User: The target is a bacterial DNA-binding protein: MNYPWLDEYCSQKPGAVKEFKVEWNATRYLIGGKMFALCGSDNTGRPIITLKLLPAEGDFFRSQYTDILPGYYMNKVHWNSVYLDGAVPDEVLRGLVDQSYDILLASLPKKVRQELL

The starting antibody Fv, numbered sequentially along each chain, is: VH: QVQLVQSGAEVKKPGSSVKVSCKASGYTFSTSGISWVRQAPGQGLEYLGIIFPRNGKTNYNEKFKGRVTITADKSTSTAYMELSSLRSEDTAVYYCARDGPYTRKGNGLMDVWGQGTMVTVSS VL: DVVMTQSPLSLPVTLGQPASISCRSSQSPLDEDDEPLLYWFQQRPGQSPRRLIYEISNRDSGVPDRFSGSGSGTDFTLKISRVEAEDVGVYYCMQDLFFRITFGQGTKLEIK

Folding the sequences together gives this model.
Amino acid sequence: MNYPWLDEYCSQKPGAVKEFKVEWNATRYLIGGKMFALCGSDNTGRPIITLKLLPAEGDFFRSQYTDILPGYYMNKVHWNSVYLDGAVPDEVLRGLVDQSYDILLASLPKKVRQELL
Amino acid sequence: QVQLVQSGAEVKKPGSSVKVSCKASGYTFSTSGISWVRQAPGQGLEYLGIIFPRNGKTNYNEKFKGRVTITADKSTSTAYMELSSLRSEDTAVYYCARDGPYTRKGNGLMDVWGQGTMVTVSS
Amino acid sequence: DVVMTQSPLSLPVTLGQPASISCRSSQSPLDEDDEPLLYWFQQRPGQSPRRLIYEISNRDSGVPDRFSGSGSGTDFTLKISRVEAEDVGVYYCMQDLFFRITFGQGTKLEIK
Repeated sequence: MNYPWLDEYCSQKPGAVKEFKVEWNATRYLIGGKMFALCGSDNTGRPIITLKLLPAEGDFFRSQYTDILPGYYMNKVHWNSVYLDGAVPDEVLRGLVDQSYDILLASLPKKVRQELL
Repeated sequence: QVQLVQSGAEVKKPGSSVKVSCKASGYTFSTSGISWVRQAPGQGLEYLGIIFPRNGKTNYNEKFKGRVTITADKSTSTAYMELSSLRSEDTAVYYCARDGPYTRKGNGLMDVWGQGTMVTVSS
Repeated sequence: DVVMTQSPLSLPVTLGQPASISCRSSQSPLDEDDEPLLYWFQQRPGQSPRRLIYEISNRDSGVPDRFSGSGSGTDFTLKISRVEAEDVGVYYCMQDLFFRITFGQGTKLEIK
């Protein structure tokens, strides 16, 4: 794992809830009941984190990094999978987590956002 | 040329075990998974499980958990599936399939199949 | 477990005519934004299965363009625009979600 900070970074997001799904052998990070990050594997057993991005941002980052692919188990318009054994720079991955979190946070009703923060 | 070659047909008695081999060639063995699928005569396909030779991890269909063991030997590029406590309903053709990498060029899940191994369980 | 239901189970077709095979999943195990990893396989008589379509609609190399896949949510379709004699066999859909892999029952395609 090339990102030992990743779990803590996702878990410390304001209002974030971490959930391990035994059935999937995968970890979800949620804000207000909405998933902003999914840690699991692809079909060859390589570790990935799957994150929601604006479609244009997803297109851009996939064009720049071979380790960023369309979301493995998710809607491929918005979701992107990043190999955690790859070479995406830390600063880039932090920014992708931030964007995913911000997208899902903004999608919550205003009252819910205020209660979580 | 990517190829999976399986061991020959087996005839087994109820209560015994069978171990089928799947030798891979034409690619780097550790870069892909190996899945196992069976097909009873005249029936459809049934997933058994997968091994990732990269790290030795396995994932099994819960129906067979406890009876199936899937292993891999990187030095011989060979995967194995062992099914224990055999019953007559385990009579089937057993296939291995390669789970190739997920890349911009596609998803490699079950993209190459072995020729199949007939296992007959009879008293 | 996700159950994959194919329709029809038996499909007699006249040469040169279109064919359509339906596959329905019993559930989507993630949020409303997920899509199952859906695949189509062909098994010709006496042969091992062969992958035709990966991830709903992508044809594998060497698969004729008369084969197409489509669908979303829980409903997926394999179409053959013009059936040829070599298309005889059994067709399976398959889904994968965190290695919980399940196949449909199969659709046997025959020439009338």

All structures and outcomes here come from a structural model and are plausible but untested predictions.

What happens with VL Asp96Glu and VL Phe99Met?

Model: This design is predicted to bind much more weakly, so the start remains the template. Originally, VL Asp96 grazes target Tyr72 and Tyr73, while VL Phe99 rests against target Asp42 and Asn43. The variant cannot be placed reliably, so its contacts offer no explanation.

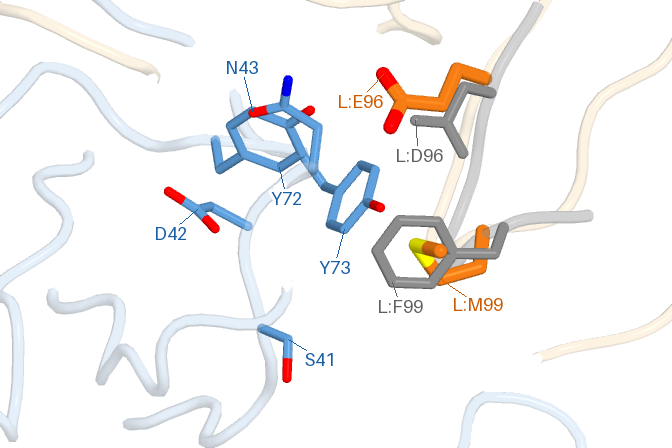
VL Asp96Glu and Phe99Met overlaid on the starting pose near target Asp42, Asn43, Tyr72 and Tyr73, with old side chains gray, new ones orange and target residues blue. In every panel, a dashed line is a polar contact in that particular model; the text goes by what most predictions agree on, which may be fewer bonds.

User: What about VH Asp99Asn with VL Asp34Glu?

Model: The pair outperforms the start in silico and becomes the template. VH Asp99 only skims target Asn43 and Thr44, whereas asparagine hydrogen-bonds to the Asn43 backbone, probably through the amide donor that aspartate lacks. VL residue 34 shifts from target Met74 to Trp24, and VL Asp96 gains a hydrogen bond to target Tyr73. Either replacement could be responsible.

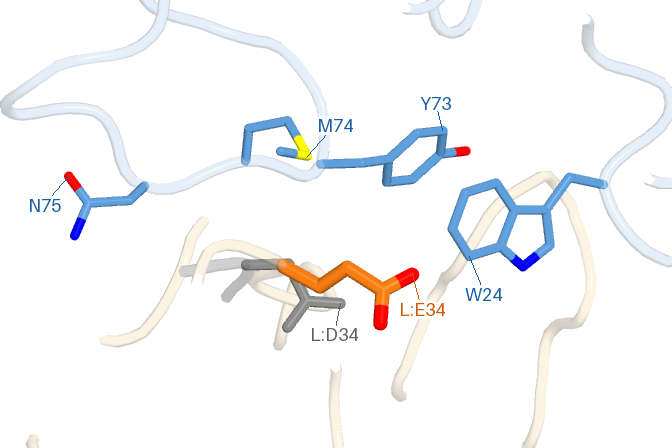
VL Asp34Glu beside target Trp24, Tyr73, Met74 and Asn75.

User: How do VH Gly100Tyr and VL Leu97Thr fare?

Model: Together they are predicted to be harmful, and neither is kept. VH Tyr100 makes the same backbone hydrogen bond to target Asn43 as glycine. VL Leu97 lies against target Tyr73, which the smaller, more polar threonine hardly reaches, so lost hydrophobic contact may be the cost.

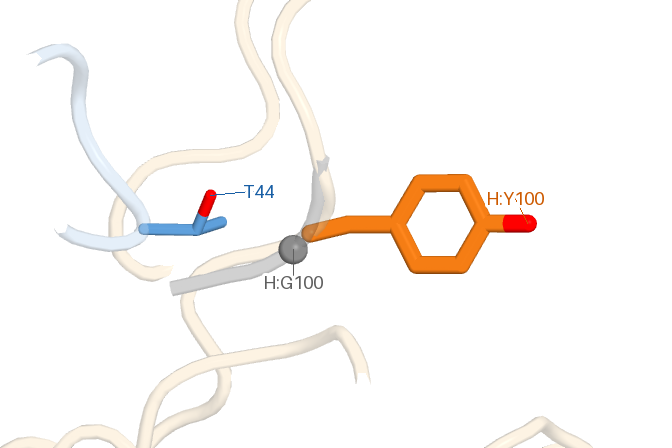
VH Gly100Tyr near target Thr44.

User: And VL Phe99Leu alone?

Model: This design is predicted to bind more tightly and is the new template. Leucine keeps the backbone hydrogen bond to target Tyr73 but gives up the ring's contact with target Asn43. A smaller side chain may fit more comfortably, though the contacts do not explain the gain.

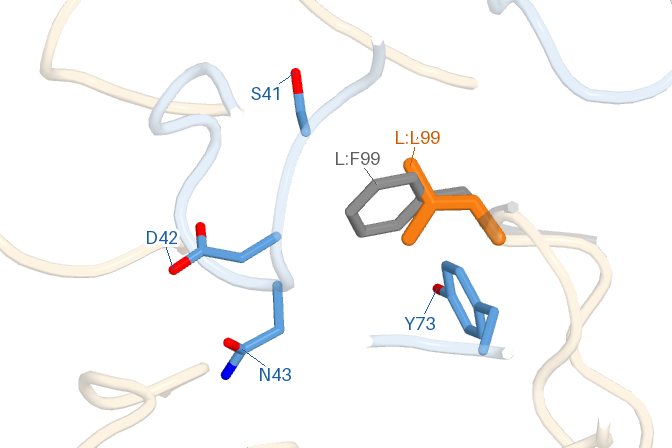
VL Phe99Leu with target Ser41, Asp42, Asn43 and Tyr73.

User: What do VH Gly33His and VH Phe52Asn do?

Model: The result is expected to be a much weaker binder, so the template stands. Unlike glycine, VH His33 settles against target Thr44 and hydrogen-bonds to the target Asn43 backbone. However, VH Asn52 largely loses phenylalanine's contact with target Thr44 and Gly45, and VH Arg54 leaves target Arg46. Covering this loop with a ring may matter more than the added bond.

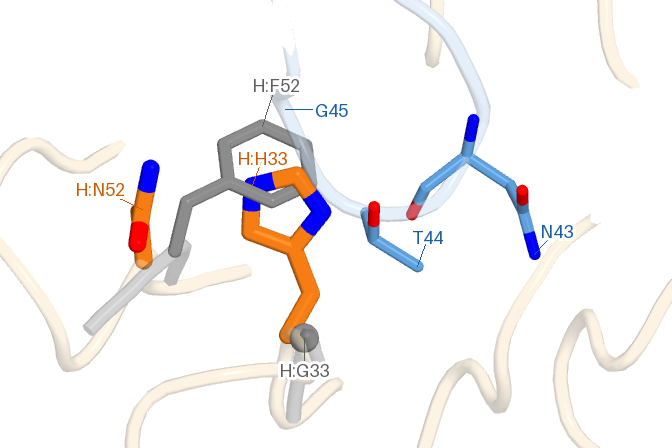
VH Gly33His and Phe52Asn beside target Asn43, Thr44 and Gly45.

User: How about VH Arg104Thr with VL Phe98Leu?

Model: This design underperforms badly in silico and is set aside. VH Arg104 hydrogen-bonds to the target Arg62 backbone and touches target Thr66, and the short threonine does neither. VL Leu98 still meets target Trp24 and Tyr73, adding a backbone bond to the latter, but trades target Leu38 for Ala26. Lost reach at either position could explain it.

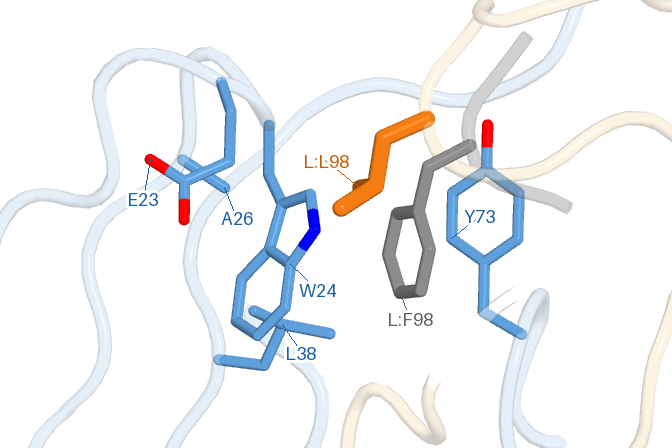
VL Phe98Leu among target Trp24, Ala26, Leu38 and Tyr73.

User: What is the effect of VL Tyr39Trp?

Model: It is predicted to be harmful, so tyrosine stays. VL Tyr39 only brushes target Tyr72, and tryptophan makes no consistent target contact. The contacts say little here, although the larger ring might crowd nearby antibody loops.

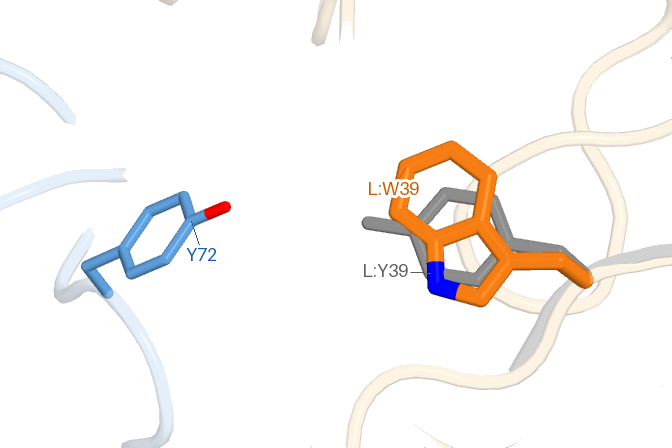
VL Tyr39Trp near target Tyr72.

User: What comes of VH Tyr102Arg plus VL Leu37Val?

Model: The design is predicted to bind far more weakly, and the template is unchanged. VH Arg102 retains tyrosine's contacts with target Leu69, Pro70 and Tyr72 and adds a salt bridge to target Asp42, but loses the backbone hydrogen bond to target Tyr83. VH Gly100 also loses its bond to target Asn43. VL Val37, like leucine, touches target Tyr72 and Tyr73. The new charge pair apparently cannot offset a poorer fit at one or both sites.

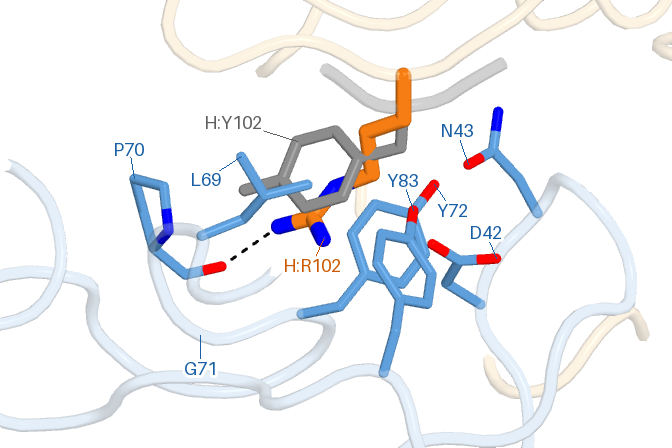
VH Tyr102Arg with target Asp42, Leu69, Pro70, Tyr72 and Tyr83.

User: And VH Pro101Gly with VL Leu97Phe?

Model: This combination is expected to be a stronger binder, and both replacements enter the template. Proline scarcely meets target Asn43, while VH Gly101 takes over the backbone hydrogen bond to it from VH Gly100, perhaps helped by a freer backbone. VL Phe97 extends leucine's contact with target Tyr73 to Trp24, and VL Glu35 gains a salt bridge to target Lys76. The credit cannot be divided between the replacements.

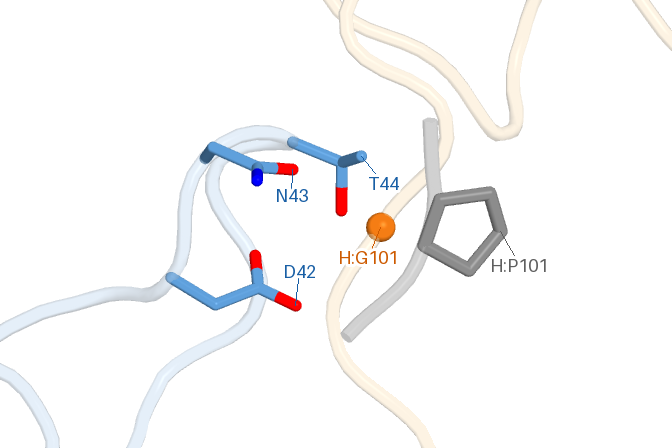
VH Pro101Gly beside target Asp42, Asn43 and Thr44.

User: What if those positions change by VH Gly101Tyr and VL Phe97Ile?

Model: That is predicted to be very harmful, so neither is adopted. VH Tyr101 loses the backbone bond to target Asn43, which returns to VH Gly100. VL Ile97 leaves target Trp24 and only grazes Tyr73. This suggests a preference for glycine at the first site, a ring at the second, or both.

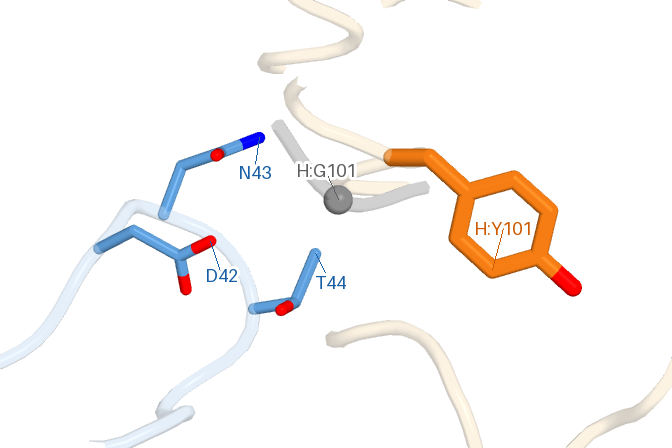
VH Gly101Tyr beside target Asp42, Asn43 and Thr44.

User: How do VL Phe97Leu and VL Phe98Leu compare with the template?

Model: They underperform it by a wide margin in silico and are dropped. Both leucines still touch target Tyr73, but VL residue 97 loses target Trp24 and VL residue 98 loses target Leu38. The salt bridge from VL Glu35 to target Lys76 also disappears. Hydrophobicity alone seems insufficient on this patch, where the rings cover more surface.

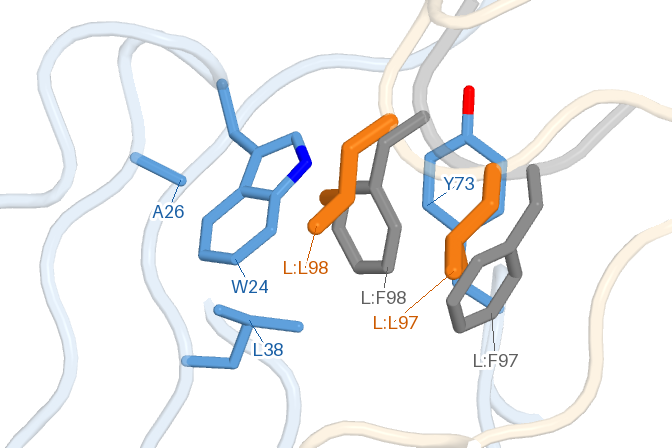
VL Phe97Leu and Phe98Leu among target Trp24, Ala26, Leu38 and Tyr73.

User: What about VH Thr103Ile and VL Leu37Asn?

Model: A weaker binder is expected, and the template stays. VH Ile103 reaches target Tyr83, whereas threonine only skims target Leu69. VL Asn37 keeps contact with target Tyr73 but exchanges leucine's nonpolar contact with target Tyr72 for a hydrogen bond. That may repay the burial of an amide poorly, though VH Gly101 also loses its bond to target Asn43.

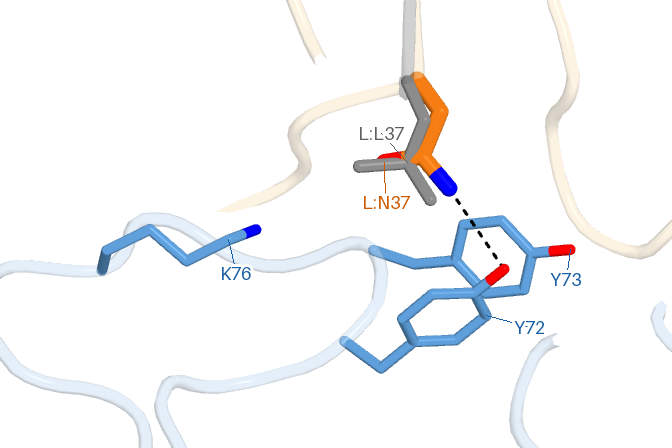
VL Leu37Asn near target Tyr72, Tyr73 and Lys76.

User: How does VH Thr103Met with VL Glu35Trp do?

Model: It is predicted to bind much more weakly and is not carried forward. VH Met103 loses even threonine's faint target contact. VL Trp35 preserves glutamate's backbone bond to target Tyr73 and its contact with target Met74 and Asn75, but cannot form the salt bridge to target Lys76. The missing charge is a plausible cause, though it is not tested alone.

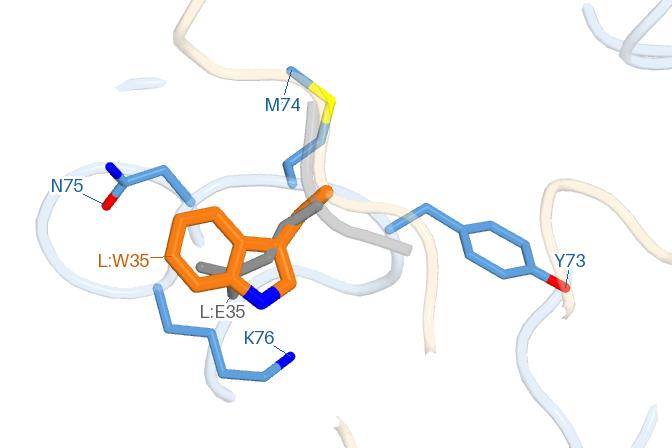
VL Glu35Trp with target Tyr73, Met74, Asn75 and Lys76.

User: And VL Glu34Ile with VL Glu55Asp?

Model: In silico, this design greatly underperforms the template, which is retained. VL Ile34 keeps contact with target Trp24 and adds Met74, while VL residue 55 stays at the fringe of target Lys76. These local contacts do not explain the drop. It may be indirect, since VH Asn99 and Gly101 lose their hydrogen bonds to target Asn43, although VH Gly100 gains one.

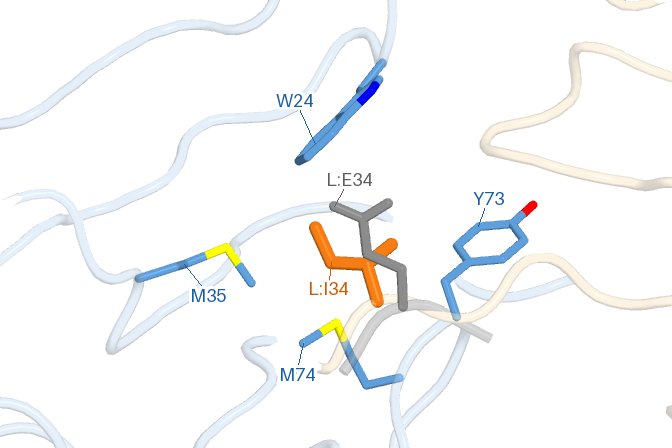
VL Glu34Ile near target Trp24, Met35, Tyr73 and Met74.

User: What does VL Phe98Asn do by itself?

Model: The replacement is predicted to be strongly harmful, so phenylalanine remains. Its ring nestles against target Trp24, Leu38 and Tyr73, whereas asparagine offers hydrogen bonds to Tyr73 and the Trp24 backbone. Polar bonds appear to be a poor substitute for filling this hydrophobic site.

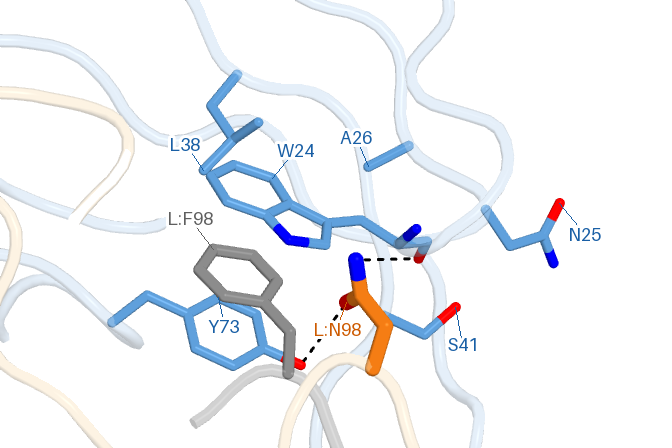
VL Phe98Asn among target Trp24, Ala26, Leu38 and Tyr73.

User: What about VL Asp96Ser?

Model: This design is expected to be a far weaker binder, and aspartate is kept. VL Asp96 lies against target Tyr73 and hydrogen-bonds to it, while the shorter serine hardly reaches it. VH contacts around target Asn43 also rearrange. The carboxylate probably holds the tyrosine hydroxyl at a particular distance, which would also fit the earlier design containing VL Asp96Glu.

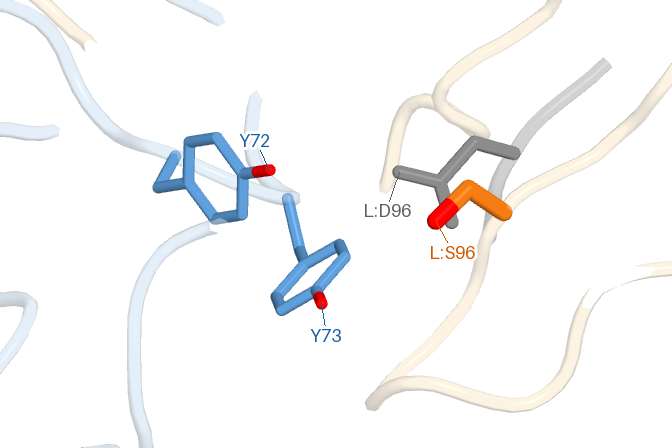
VL Asp96Ser beside target Tyr72 and Tyr73.

User: And VL Asp33Arg combined with VL Asp96Ser?

Model: The pair is predicted to bind much more weakly than the template and is not kept. VL Arg33 retains the backbone bond to target Asn75, but leaves target Trp79 and puts a positive charge beside target Lys52, where aspartate forms a salt bridge. VL Ser96 again loses the bond to target Tyr73. Repulsion looks unfavorable, but serine alone already brings a large predicted loss, so arginine's share is unknown.

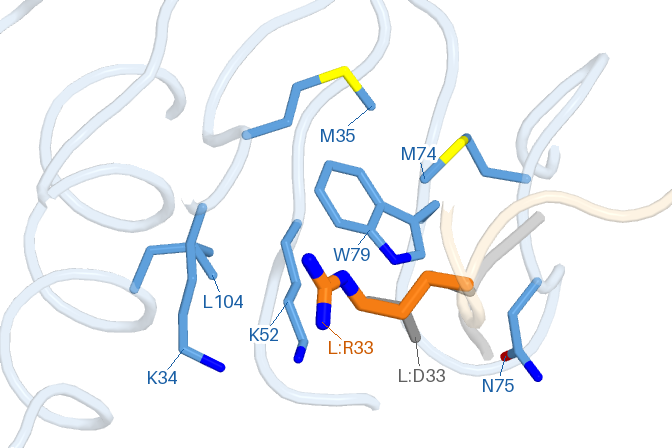
VL Asp33Arg near target Lys52, Met74, Asn75 and Trp79.

User: Which design ranks highest overall?

Model: The one carrying VH Asp99Asn and Pro101Gly with VL Asp34Glu, Leu97Phe and Phe99Leu. It is predicted to bind much more tightly than the start, with a confidently modelled interface.

Its sequence is: VH: QVQLVQSGAEVKKPGSSVKVSCKASGYTFSTSGISWVRQAPGQGLEYLGIIFPRNGKTNYNEKFKGRVTITADKSTSTAYMELSSLRSEDTAVYYCARNGGYTRKGNGLMDVWGQGTMVTVSS VL: DVVMTQSPLSLPVTLGQPASISCRSSQSPLDEDEEPLLYWFQQRPGQSPRRLIYEISNRDSGVPDRFSGSGSGTDFTLKISRVEAEDVGVYYCMQDFFLRITFGQGTKLEIK

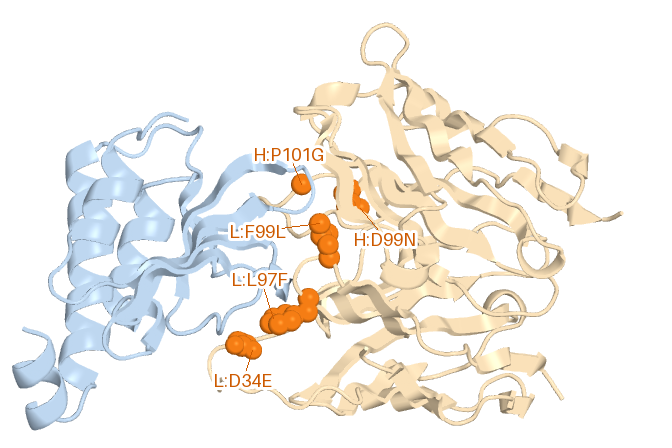
The whole final complex, with the target pale blue, the binder pale orange and side chains that differ from the start as orange spheres.

User: What does this target want from a binder?

Model: The predictions favor aromatic cover of target Trp24, Leu38 and Tyr73 by VL Phe97 and Phe98, with VL Asp96 hydrogen-bonding to that tyrosine. Single replacements give the clearest support for VL Asp96, Phe98 and Leu99, and for tyrosine over tryptophan at VL position 39.

The other preferences are inferred from paired replacements. The target loop from Asn43 to Gly45 seems to suit a ring at VH Phe52, an amide at VH Asn99 and a flexible backbone at VH Gly101. Aromatic VH Tyr102 and nonpolar VL Leu37 cover target Tyr72, and the long VH Arg104 reaches the target Arg62 backbone. Acidic VL Asp33 and Glu35 complement target Lys52 and Lys76.

The predictions disfavor shrinking the rings at VL positions 97 and 98 or VH position 52, placing polar groups on the hydrophobic patches, and removing those acids. Designs that gain a hydrogen bond or salt bridge while giving up one of the well-seated rings consistently underperform in silico.